The target is a DUF6794 domain-containing protein from Methylococcaceae.

Target sequence: MAGAVEMLLSLLSVEEKFEIAVMPKDKLFDLHFGLGLAIRNAFRLNEPGSKLLASCGTSHPDDASWVIISALWRALPTWEP

Starting antibody Fv, numbered sequentially along each chain: VH: QVQLVQSGAEVKKPGSSVKVSCKASGGTLSRLLISWVRQAPGQGLEWMGWIIAILAMLNYAQKFQGRVIITADESSNTAYMELNSLKSEDTAVYYCAKQNFKYRDEPPSETPYGMDIWGQGTMVTVSS VL: DIVLTQTPLSLPVSLGDQASISCRSSQSLVNKYGDKYLHWYLQKPGQSPKLLIYKVSNRASGVPDRFSGSGSGTDFTLKISRVEAEDLGVYFCSQDAYPRRITFGAGTKLELK

Structure prediction before any mutation:
């Protein structure tokens, strides 16, 4: 999972990272069909036997992409007080 | 406390490039937000760009897009600013500065925002 | 980009005077969380700039309490209650509100009459 977050940090634009960084936690579900889909496809989470899927503690690609998005969000800076 | 020490003054010809270094001590440079700011003689401050190396976050002022390259080397704890295609109007003192921000997992603290630690500056003179 | 307009550009004073410097931004600097991204720096002759005030009104470490900052939205003010010789130099306001694309005011030179 740490490798997936590192790869996303290298692939996302600065503007995309800022947009995610300023999101409230309860709004991260809005990324399901955008970034979540891109993650599921790019990391092949729908394929049987995915090691990344297992490292996220789930067998479901939607849940795994959510774990990865949440980890990315935690790694980004906050400008909130 | 973090300290930033910059490379020495340089004299350059028009059309050449300059690469200024900024070495950190007292902190891990790749986790810092390092901004580059220049000041032409008798003029105000002009932001060029910044880097947070560990997050692969990099931003350039529009004016310098395509001419400036900001990098960091973790093994030497050093940031670099390279300015290409130098012109006489690029004659300035170039500063690196640590700009504060918070990581989301960071404990609550009274961290000053803004650029609280500055390097000593590097004079770059561009003349024929 | 956010433009910061400082007034005055030159401020001649006598020691012991009160001084006031204005910074006006082209856009509001307050986001929905109430944060203020306006900072003040002092540059003494031959030195690097030093952070003086951050987030509008917070004094940086070691800054005397004769310095105060105020304002919100687009209008911000730095005040020095009793100018001392060590306060002479150029004052810059700065913002980092939009995706960290920093801008500076043109500077205000605080100098002796």
């Amino acid at each position: 999972m740490a490798g997936a977050v590192e790869m996303l940090l290298s692939l996302l634009s600065v503007e995309e990272k800022f947009e995610i960084a300023v999101m409230p936690k309860d709004k991260l579900f809005d990324l399901h069909f955008g970034l979540g889909l891109a993650i599921r496809n790019a990391f092949r989470l729908n394929e049987p036997g995915s090691k990344l899927l297992a490292s996220c503690g789930t067998s479901h690609p939607d849940d795994a992409s959510w774990v990865i998005i949440s980890a990315l969000w935690r790694a980004l800076p906050t400008w909130e007080p | 406390q973090v300290q930033l020490v910059q490379s020495g003054a340089e004299v350059k010809k028009p059309g050449s490039s300059v690469k200024v270094s900024c070495k950190a001590s007292g902190g891990t440079l790749s986790r810092l937000l390092i901004s580059w700011v220049r000041q032409a003689p008798g003029q105000g401050l002009e932001w060029m760009g910044w880097i947070i190396a560990i997050l692969a976050m990099l931003n350039y002022a529009q004016k310098f897009q395509g001419r400036v390259i900001i990098t960091a080397d973790e093994s030497s704890n050093t940031a670099y600013m390279e300015l290409n295609s130098l012109k006489s109007e690029d004659t300035a003192v170039y500063y690196c500065a640590k700009q504060n921000f918070k990581y989301r997992d960071e404990p609550p603290s009274e961290t000053p925002y803004g650029m609280d630690i500055w390097g000593q500056g590097t004079m770059v003179t561009v003349s024929s | 980009d956010i433009v910061l307009t400082q007034t005055p550009l030159s401020l001649p004073v006598s020691l012991g005077d009160q001084a006031s410097i204005s910074c006006r931004s082209s856009q509001s600097l307050v986001n929905k969380y109430g944060d203020k991204y306006l900072h003040w720096y002092l540059q003494k002759p031959g030195q690097s700039p030093k952070l003086l005030i951050y987030k509008v009104s917070n004094r940086a470490s070691g800054v005397p309490d004769r310095f105060s900052g105020s304002g919100s939205g687009t209008d911000f003010t730095l005040k020095i209650s009793r100018v001392e010789a060590e306060d002479l130099g150029v004052y810059f306001c700065s913002q980092d509100a939009y995706p960290r694309r920093i801008t500076f005011g043109a500077g205000t030179k605080l100098e002796l009459k």

Every structure and binding outcome here is a computational prediction, not a measurement.

## Round 1

Problem: Heavy-chain Leu55 packs against target Pro77 and makes a backbone hydrogen bond to Lys17, while light-chain Tyr33 rests on target Glu80. Say we introduce L55F and Y33N. Gain, loss, or no real change?

Solution: A predicted loss, so the starting design remains the parent. The variant cannot be placed reliably on the target, leaving the cause unclear.

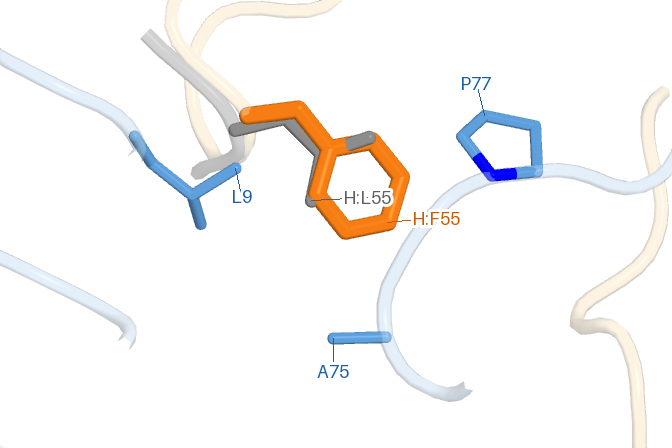
Heavy-chain L55F, with the old side chain gray, the new one orange, and target Leu9, Ala75 and Pro77 blue. Here and below, any dashes link polar atoms that lie close in one sampled model; the text counts only contacts that most of the models share.

## Round 2

Problem: Light-chain Tyr33 leans on target Glu80, and light-chain Pro99 grazes target Phe18. Is Y33A with P99N an upgrade?

Solution: No, it's a predicted sideways move, and the parent stays. Ala33 makes no lasting contact, and Asn99 still grazes Phe18. The tyrosine's lone contact seems dispensable in this parent.

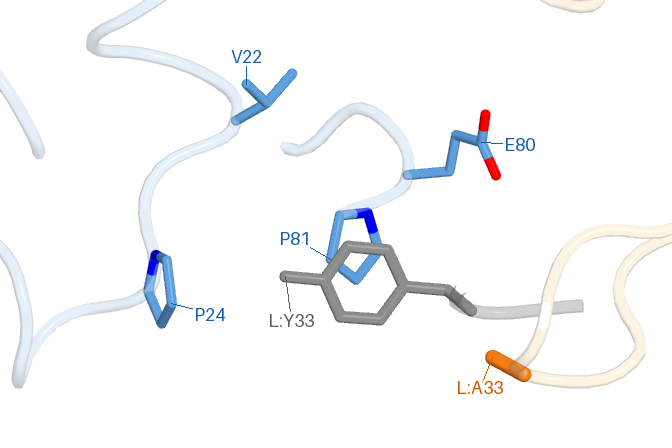
Light-chain Y33A with target Val22, Pro24, Glu80 and Pro81.

## Round 3

Problem: Heavy-chain Arg104 hydrogen-bonds to the target backbone at Ala21, Trp73 and Leu76, and lies against Trp73 and Arg74. Light-chain Arg100 contacts target Phe18 and Trp79. Should we expect R104V with R100A to leave binding intact, or change it?

Solution: Expect a large change for the worse, so both are dropped. No reliable pose emerges. Valine and alanine lack arginine's reach and side-chain hydrogen-bond donors, which could matter at either site.

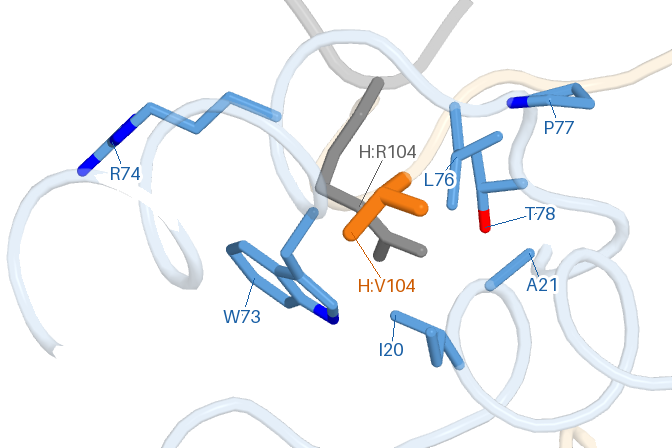
Heavy-chain R104V laid onto the parent's pose, near target Ala21, Trp73, Arg74 and Leu76.

## Round 4

Problem: Heavy-chain Trp50 packs against target Phe18, and light-chain Asp35 skims target Glu80. True or false: with W50L and D35G, the design no longer binds as well as the parent.

Solution: False; predicted binding is about the same, and the parent stays. Leu50 only brushes Phe18, and Gly35 still skims Glu80. The large ring appears to be optional.

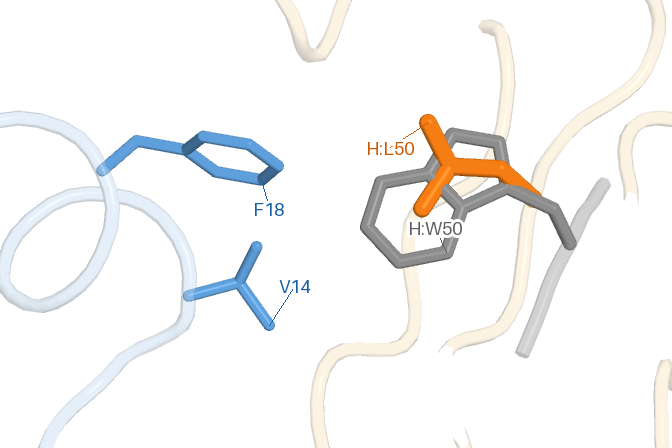
Heavy-chain W50L with target Val14 and Phe18.

## Round 5

Problem: Heavy-chain Ser109 has no consistent target contact. Light-chain Tyr37 packs against target Trp79 and hydrogen-bonds to its backbone. Say we make S109P and Y37L. Gain, loss, or no real change?

Solution: A predicted gain, and both edits join the parent. Neither new residue holds the target, but heavy-chain Leu55 now reaches target Leu9, and heavy-chain Lys102 packs against target Thr78 and bonds to the Pro81 backbone. Proline may stiffen CDR-H3, or the smaller leucine may let the target settle differently.

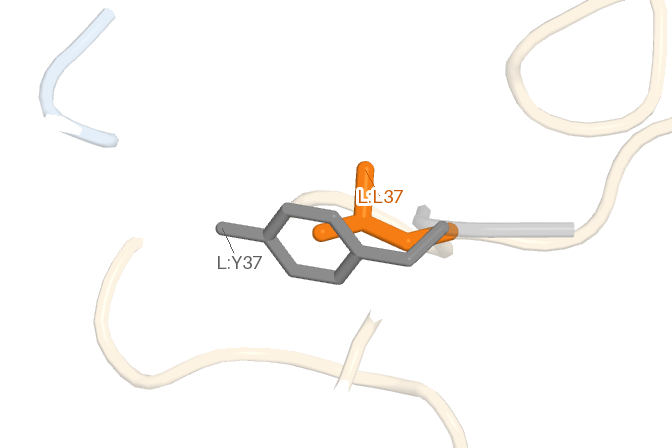
Light-chain Y37L, with the parent laid onto the variant's pose and no target residue close enough to draw.

## Round 6

Problem: Heavy-chain Leu55 contacts target Leu9, Lys17 and Pro77. Heavy-chain Arg104 engages target Ala21, Trp73, Arg74 and Thr78, and forms a salt bridge with Glu80. Is L55Y with R104Q an upgrade?

Solution: No, it's a steep predicted downgrade, and neither is kept. There is no trustworthy pose to inspect. Glutamine is shorter than arginine and cannot form the salt bridge, while tyrosine may crowd leucine's site.

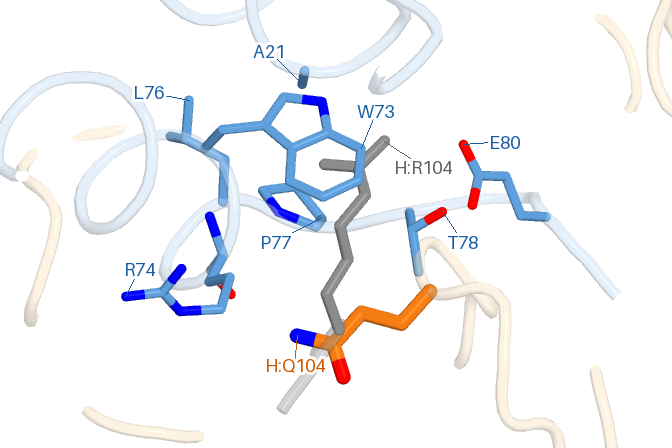
Heavy-chain R104Q laid onto the parent's pose, near target Ala21, Trp73, Thr78 and Glu80.

## Round 7

Problem: Heavy-chain Leu58 grazes target Val14, and light-chain Pro99 now rests on target Trp79. Should we expect L58I with P99D to leave binding intact, or change it?

Solution: Expect it to remain about intact, so the parent stays. Ile58 still grazes Val14, and Asp99 only brushes target Phe18. Light-chain Arg100 trades a salt bridge with target Glu15 for packing against Trp79, and light-chain Lys32 gains packing with target Val22. Gains and losses plausibly cancel.

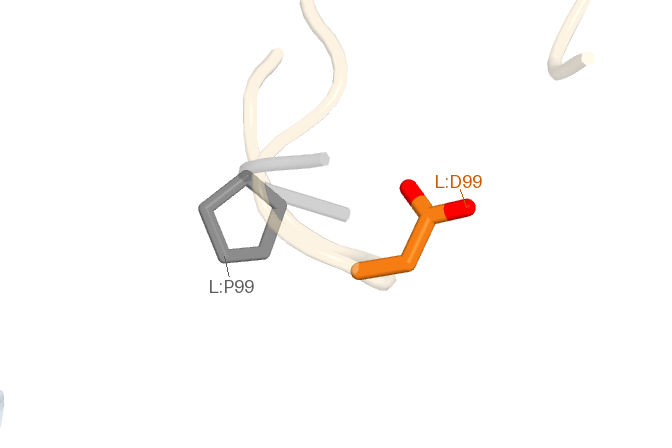
Light-chain P99D, with the parent laid onto the variant's pose and no target residue close enough to draw.

## Round 8

Problem: Heavy-chain Lys102 pairs backbones with target Thr78, packs against it, and bonds to the Glu80 and Pro81 backbone. Light-chain Tyr98 makes no lasting contact. True or false: with K102R and Y98N, binding falls short of the parent's.

Solution: False; predicted binding improves, and both are carried forward. Arg102 keeps lysine's contacts, and Asn98 remains unengaged. Heavy-chain Arg104 and Asp105 gain backbone pairings with target Leu76 and Arg74, respectively. CDR-H3 may be better seated, though either edit could be responsible.

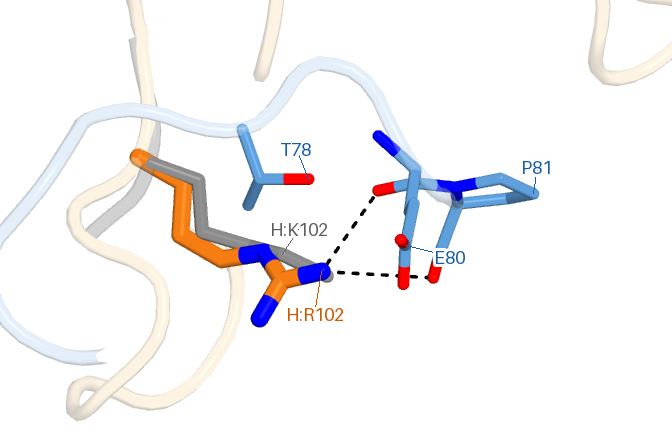
Heavy-chain K102R with target Thr78, Glu80 and Pro81.

## Round 9

Problem: Heavy-chain Tyr113 hydrogen-bonds to the backbone of target Trp79, and light-chain Tyr33 now spans target Trp79, Glu80 and Pro81. Say we introduce Y113M and Y33N. Gain, loss, or no real change?

Solution: A predicted loss, so the parent stands. Met113 packs against Trp79 without the hydrogen bond, Asn33 hardly reaches Glu80, and heavy-chain Arg104 loses its salt bridge. Asparagine is probably too small to replace the ring's broad surface, but the two edits aren't separated here.

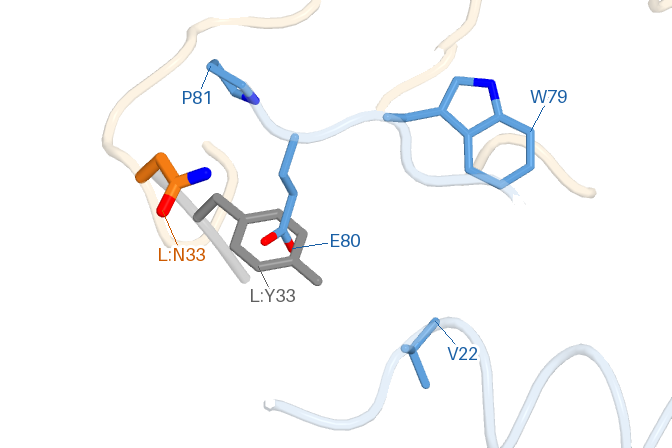
Light-chain Y33N with target Val22, Trp79, Glu80 and Pro81.

## Round 10

Problem: Heavy-chain Phe101 sits against target Pro77. Heavy-chain Asp105 packs against target Arg74 and pairs backbones with it. Is F101V with D105W an upgrade?

Solution: No, it's a predicted downgrade, and both are discarded. Val101 leaves Pro77 and only skims target Trp79. Trp105 bonds to the Arg74 backbone but loses the packing. Aromatic rings stack well on proline, so losing phenylalanine may contribute.

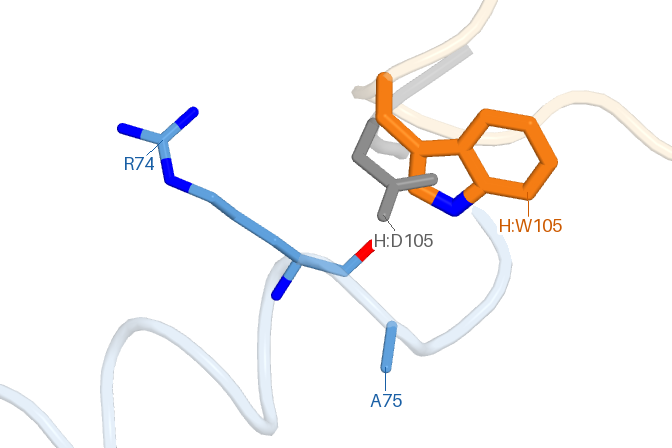
Heavy-chain D105W with target Arg74 and Ala75.

## Round 11

Problem: Heavy-chain Ala56 makes a backbone hydrogen bond to target Lys17, and heavy-chain Tyr113 bonds to the backbone of target Trp79. Should we expect A56G with Y113M to leave binding intact, or change it?

Solution: Expect a change for the better, and both enter the parent. Gly56 keeps its bond, Met113 merely brushes Trp79, and heavy-chain Leu55 adds packing with target Leu76. Glycine's flexibility may help its neighbour fit. Since Y113M is at least tolerated here, Y33N looks the likelier cause of round 9's loss.

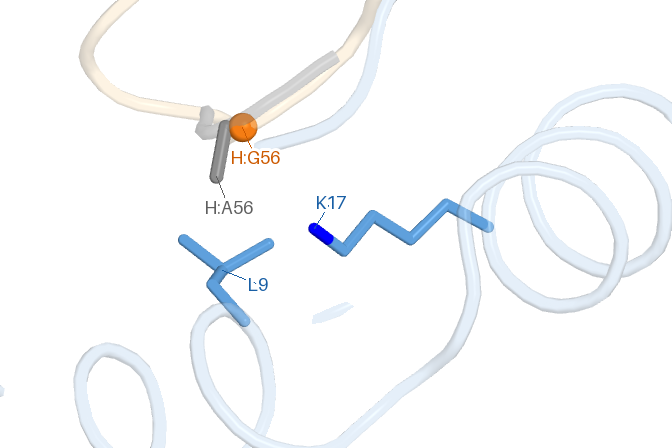
Heavy-chain A56G with target Leu9 and Lys17.

## Round 12

Problem: Heavy-chain Ile54 grazes target Leu9, and heavy-chain Arg102 holds target Thr78, Glu80 and Pro81. True or false: with I54V and R102D, the design no longer matches the parent's binding.

Solution: True, it's predicted to bind far less well, and the parent stays. No dependable pose emerges. Trimming a peripheral isoleucine seems mild, whereas aspartate may be repelled by the target's acidic end and cannot donate side-chain hydrogen bonds.

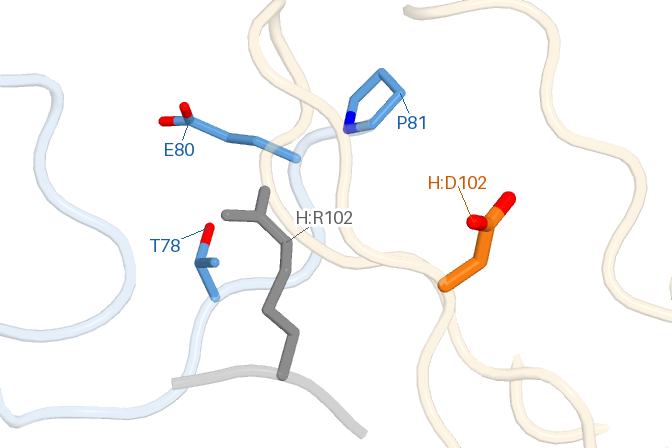
Heavy-chain R102D laid onto the parent's pose, near target Thr78, Glu80 and Pro81.

## Round 13

Problem: Heavy-chain Arg102 bonds to target Thr78, Glu80 and Pro81, while light-chain Tyr33 covers target Trp79 through Pro81. Say we make R102K and Y33N. Gain, loss, or no real change?

Solution: A large predicted loss, so neither is kept. Lys102 retains only Thr78, Asn33 scarcely meets Glu80, and heavy-chain Arg104 loses its bonds to target Leu76 and Thr78. Lysine reaches Glu80 and Pro81 in an earlier parent with Tyr33, so these positions may support each other.

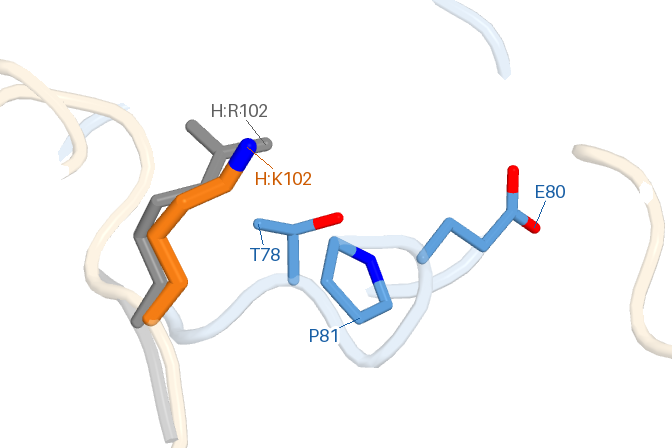
Heavy-chain R102K with target Thr78, Glu80 and Pro81.

## Round 14

Problem: Heavy-chain Leu58 skims target Val14 and Phe18, and light-chain Tyr33 lies across target Trp79 through Pro81. Is L58D with Y33N an upgrade?

Solution: No, it's a predicted downgrade, and the parent stands. Asp58 keeps the same faint contacts, Asn33 only grazes Glu80, and heavy-chain Arg102 loses its bond to Pro81. The missing ring is again the likelier cause, though Y33N is not tested alone.

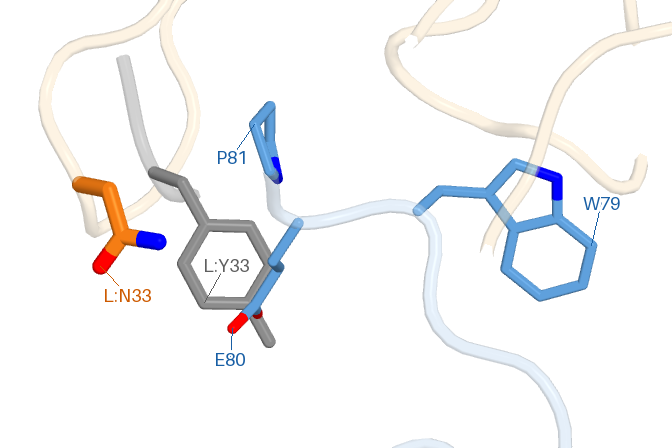
Light-chain Y33N with target Trp79, Glu80 and Pro81.

## Round 15

Problem: Heavy-chain Leu58 brushes target Val14 and Phe18, while heavy-chain Arg104 links target Ala21, Trp73, Arg74, Leu76, Thr78 and Glu80. Should we expect L58Y with R104D to leave binding intact, or change it?

Solution: Expect it to become far worse, so both are dropped. The variant has no convincing pose. Aspartate probably cannot span arginine's network and may repel Glu80, though the bulkier tyrosine could also contribute.

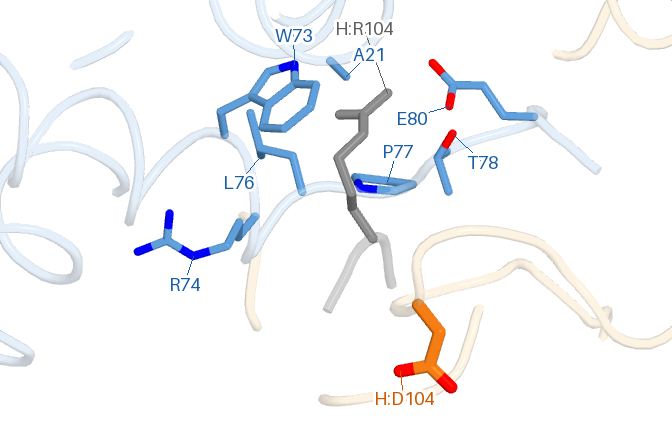
Heavy-chain R104D laid onto the parent's pose, near target Ala21, Trp73, Thr78 and Glu80.

## What this target wants

The best design comes from round 11 and carries heavy-chain A56G, K102R, S109P and Y113M, with light-chain Y37L and Y98N. It is predicted to bind far better than the start, with moderate confidence in the modelled interface.

Final sequence: VH: QVQLVQSGAEVKKPGSSVKVSCKASGGTLSRLLISWVRQAPGQGLEWMGWIIAILGMLNYAQKFQGRVIITADESSNTAYMELNSLKSEDTAVYYCAKQNFRYRDEPPPETPMGMDIWGQGTMVTVSS VL: DIVLTQTPLSLPVSLGDQASISCRSSQSLVNKYGDKLLHWYLQKPGQSPKLLIYKVSNRASGVPDRFSGSGSGTDFTLKISRVEAEDLGVYFCSQDANPRRITFGAGTKLELK

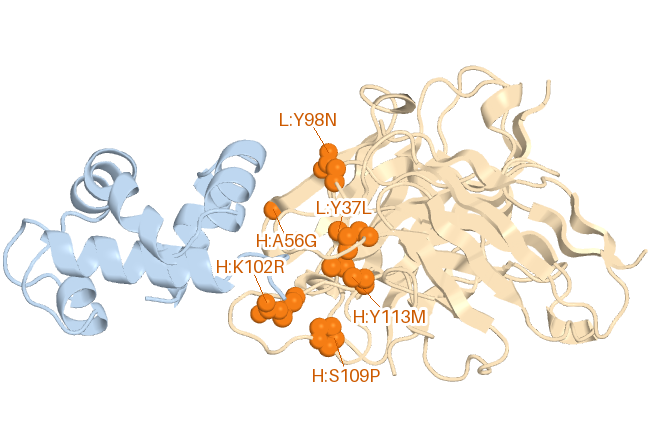
The final complex, with the target pale blue, the binder pale orange, and side chains that differ from the start as orange spheres.

The predictions favor long, positive hydrogen-bond donors along the target's C-terminal stretch, Trp73 to Pro81. Heavy-chain Arg102 and Arg104 fill that role, helped by backbone pairing from heavy-chain Asp105. Aromatic rings appear to suit the same stretch, with heavy-chain Phe101 on target Pro77 and light-chain Tyr33 across the last three residues.

The modelled interface also rests on hydrophobic heavy-chain Leu55 and Met57, which together cover target Leu9, Lys17, Phe18, Leu76 and Pro77 with a small, flexible Gly56 between them. Light-chain Arg100 supplies a positive partner for target Glu15. Heavy-chain Trp50 and light-chain Pro99 look more forgiving.

The predictions argue against shorter neutral or acidic residues at heavy-chain 104, an acid at heavy-chain 102, and removing light-chain Tyr33 once it packs broadly. Aromatics at heavy-chain 55 and the heavy-chain pair F101V and D105W also look best avoided. Every round pairs two edits, so each single-position preference remains an inference.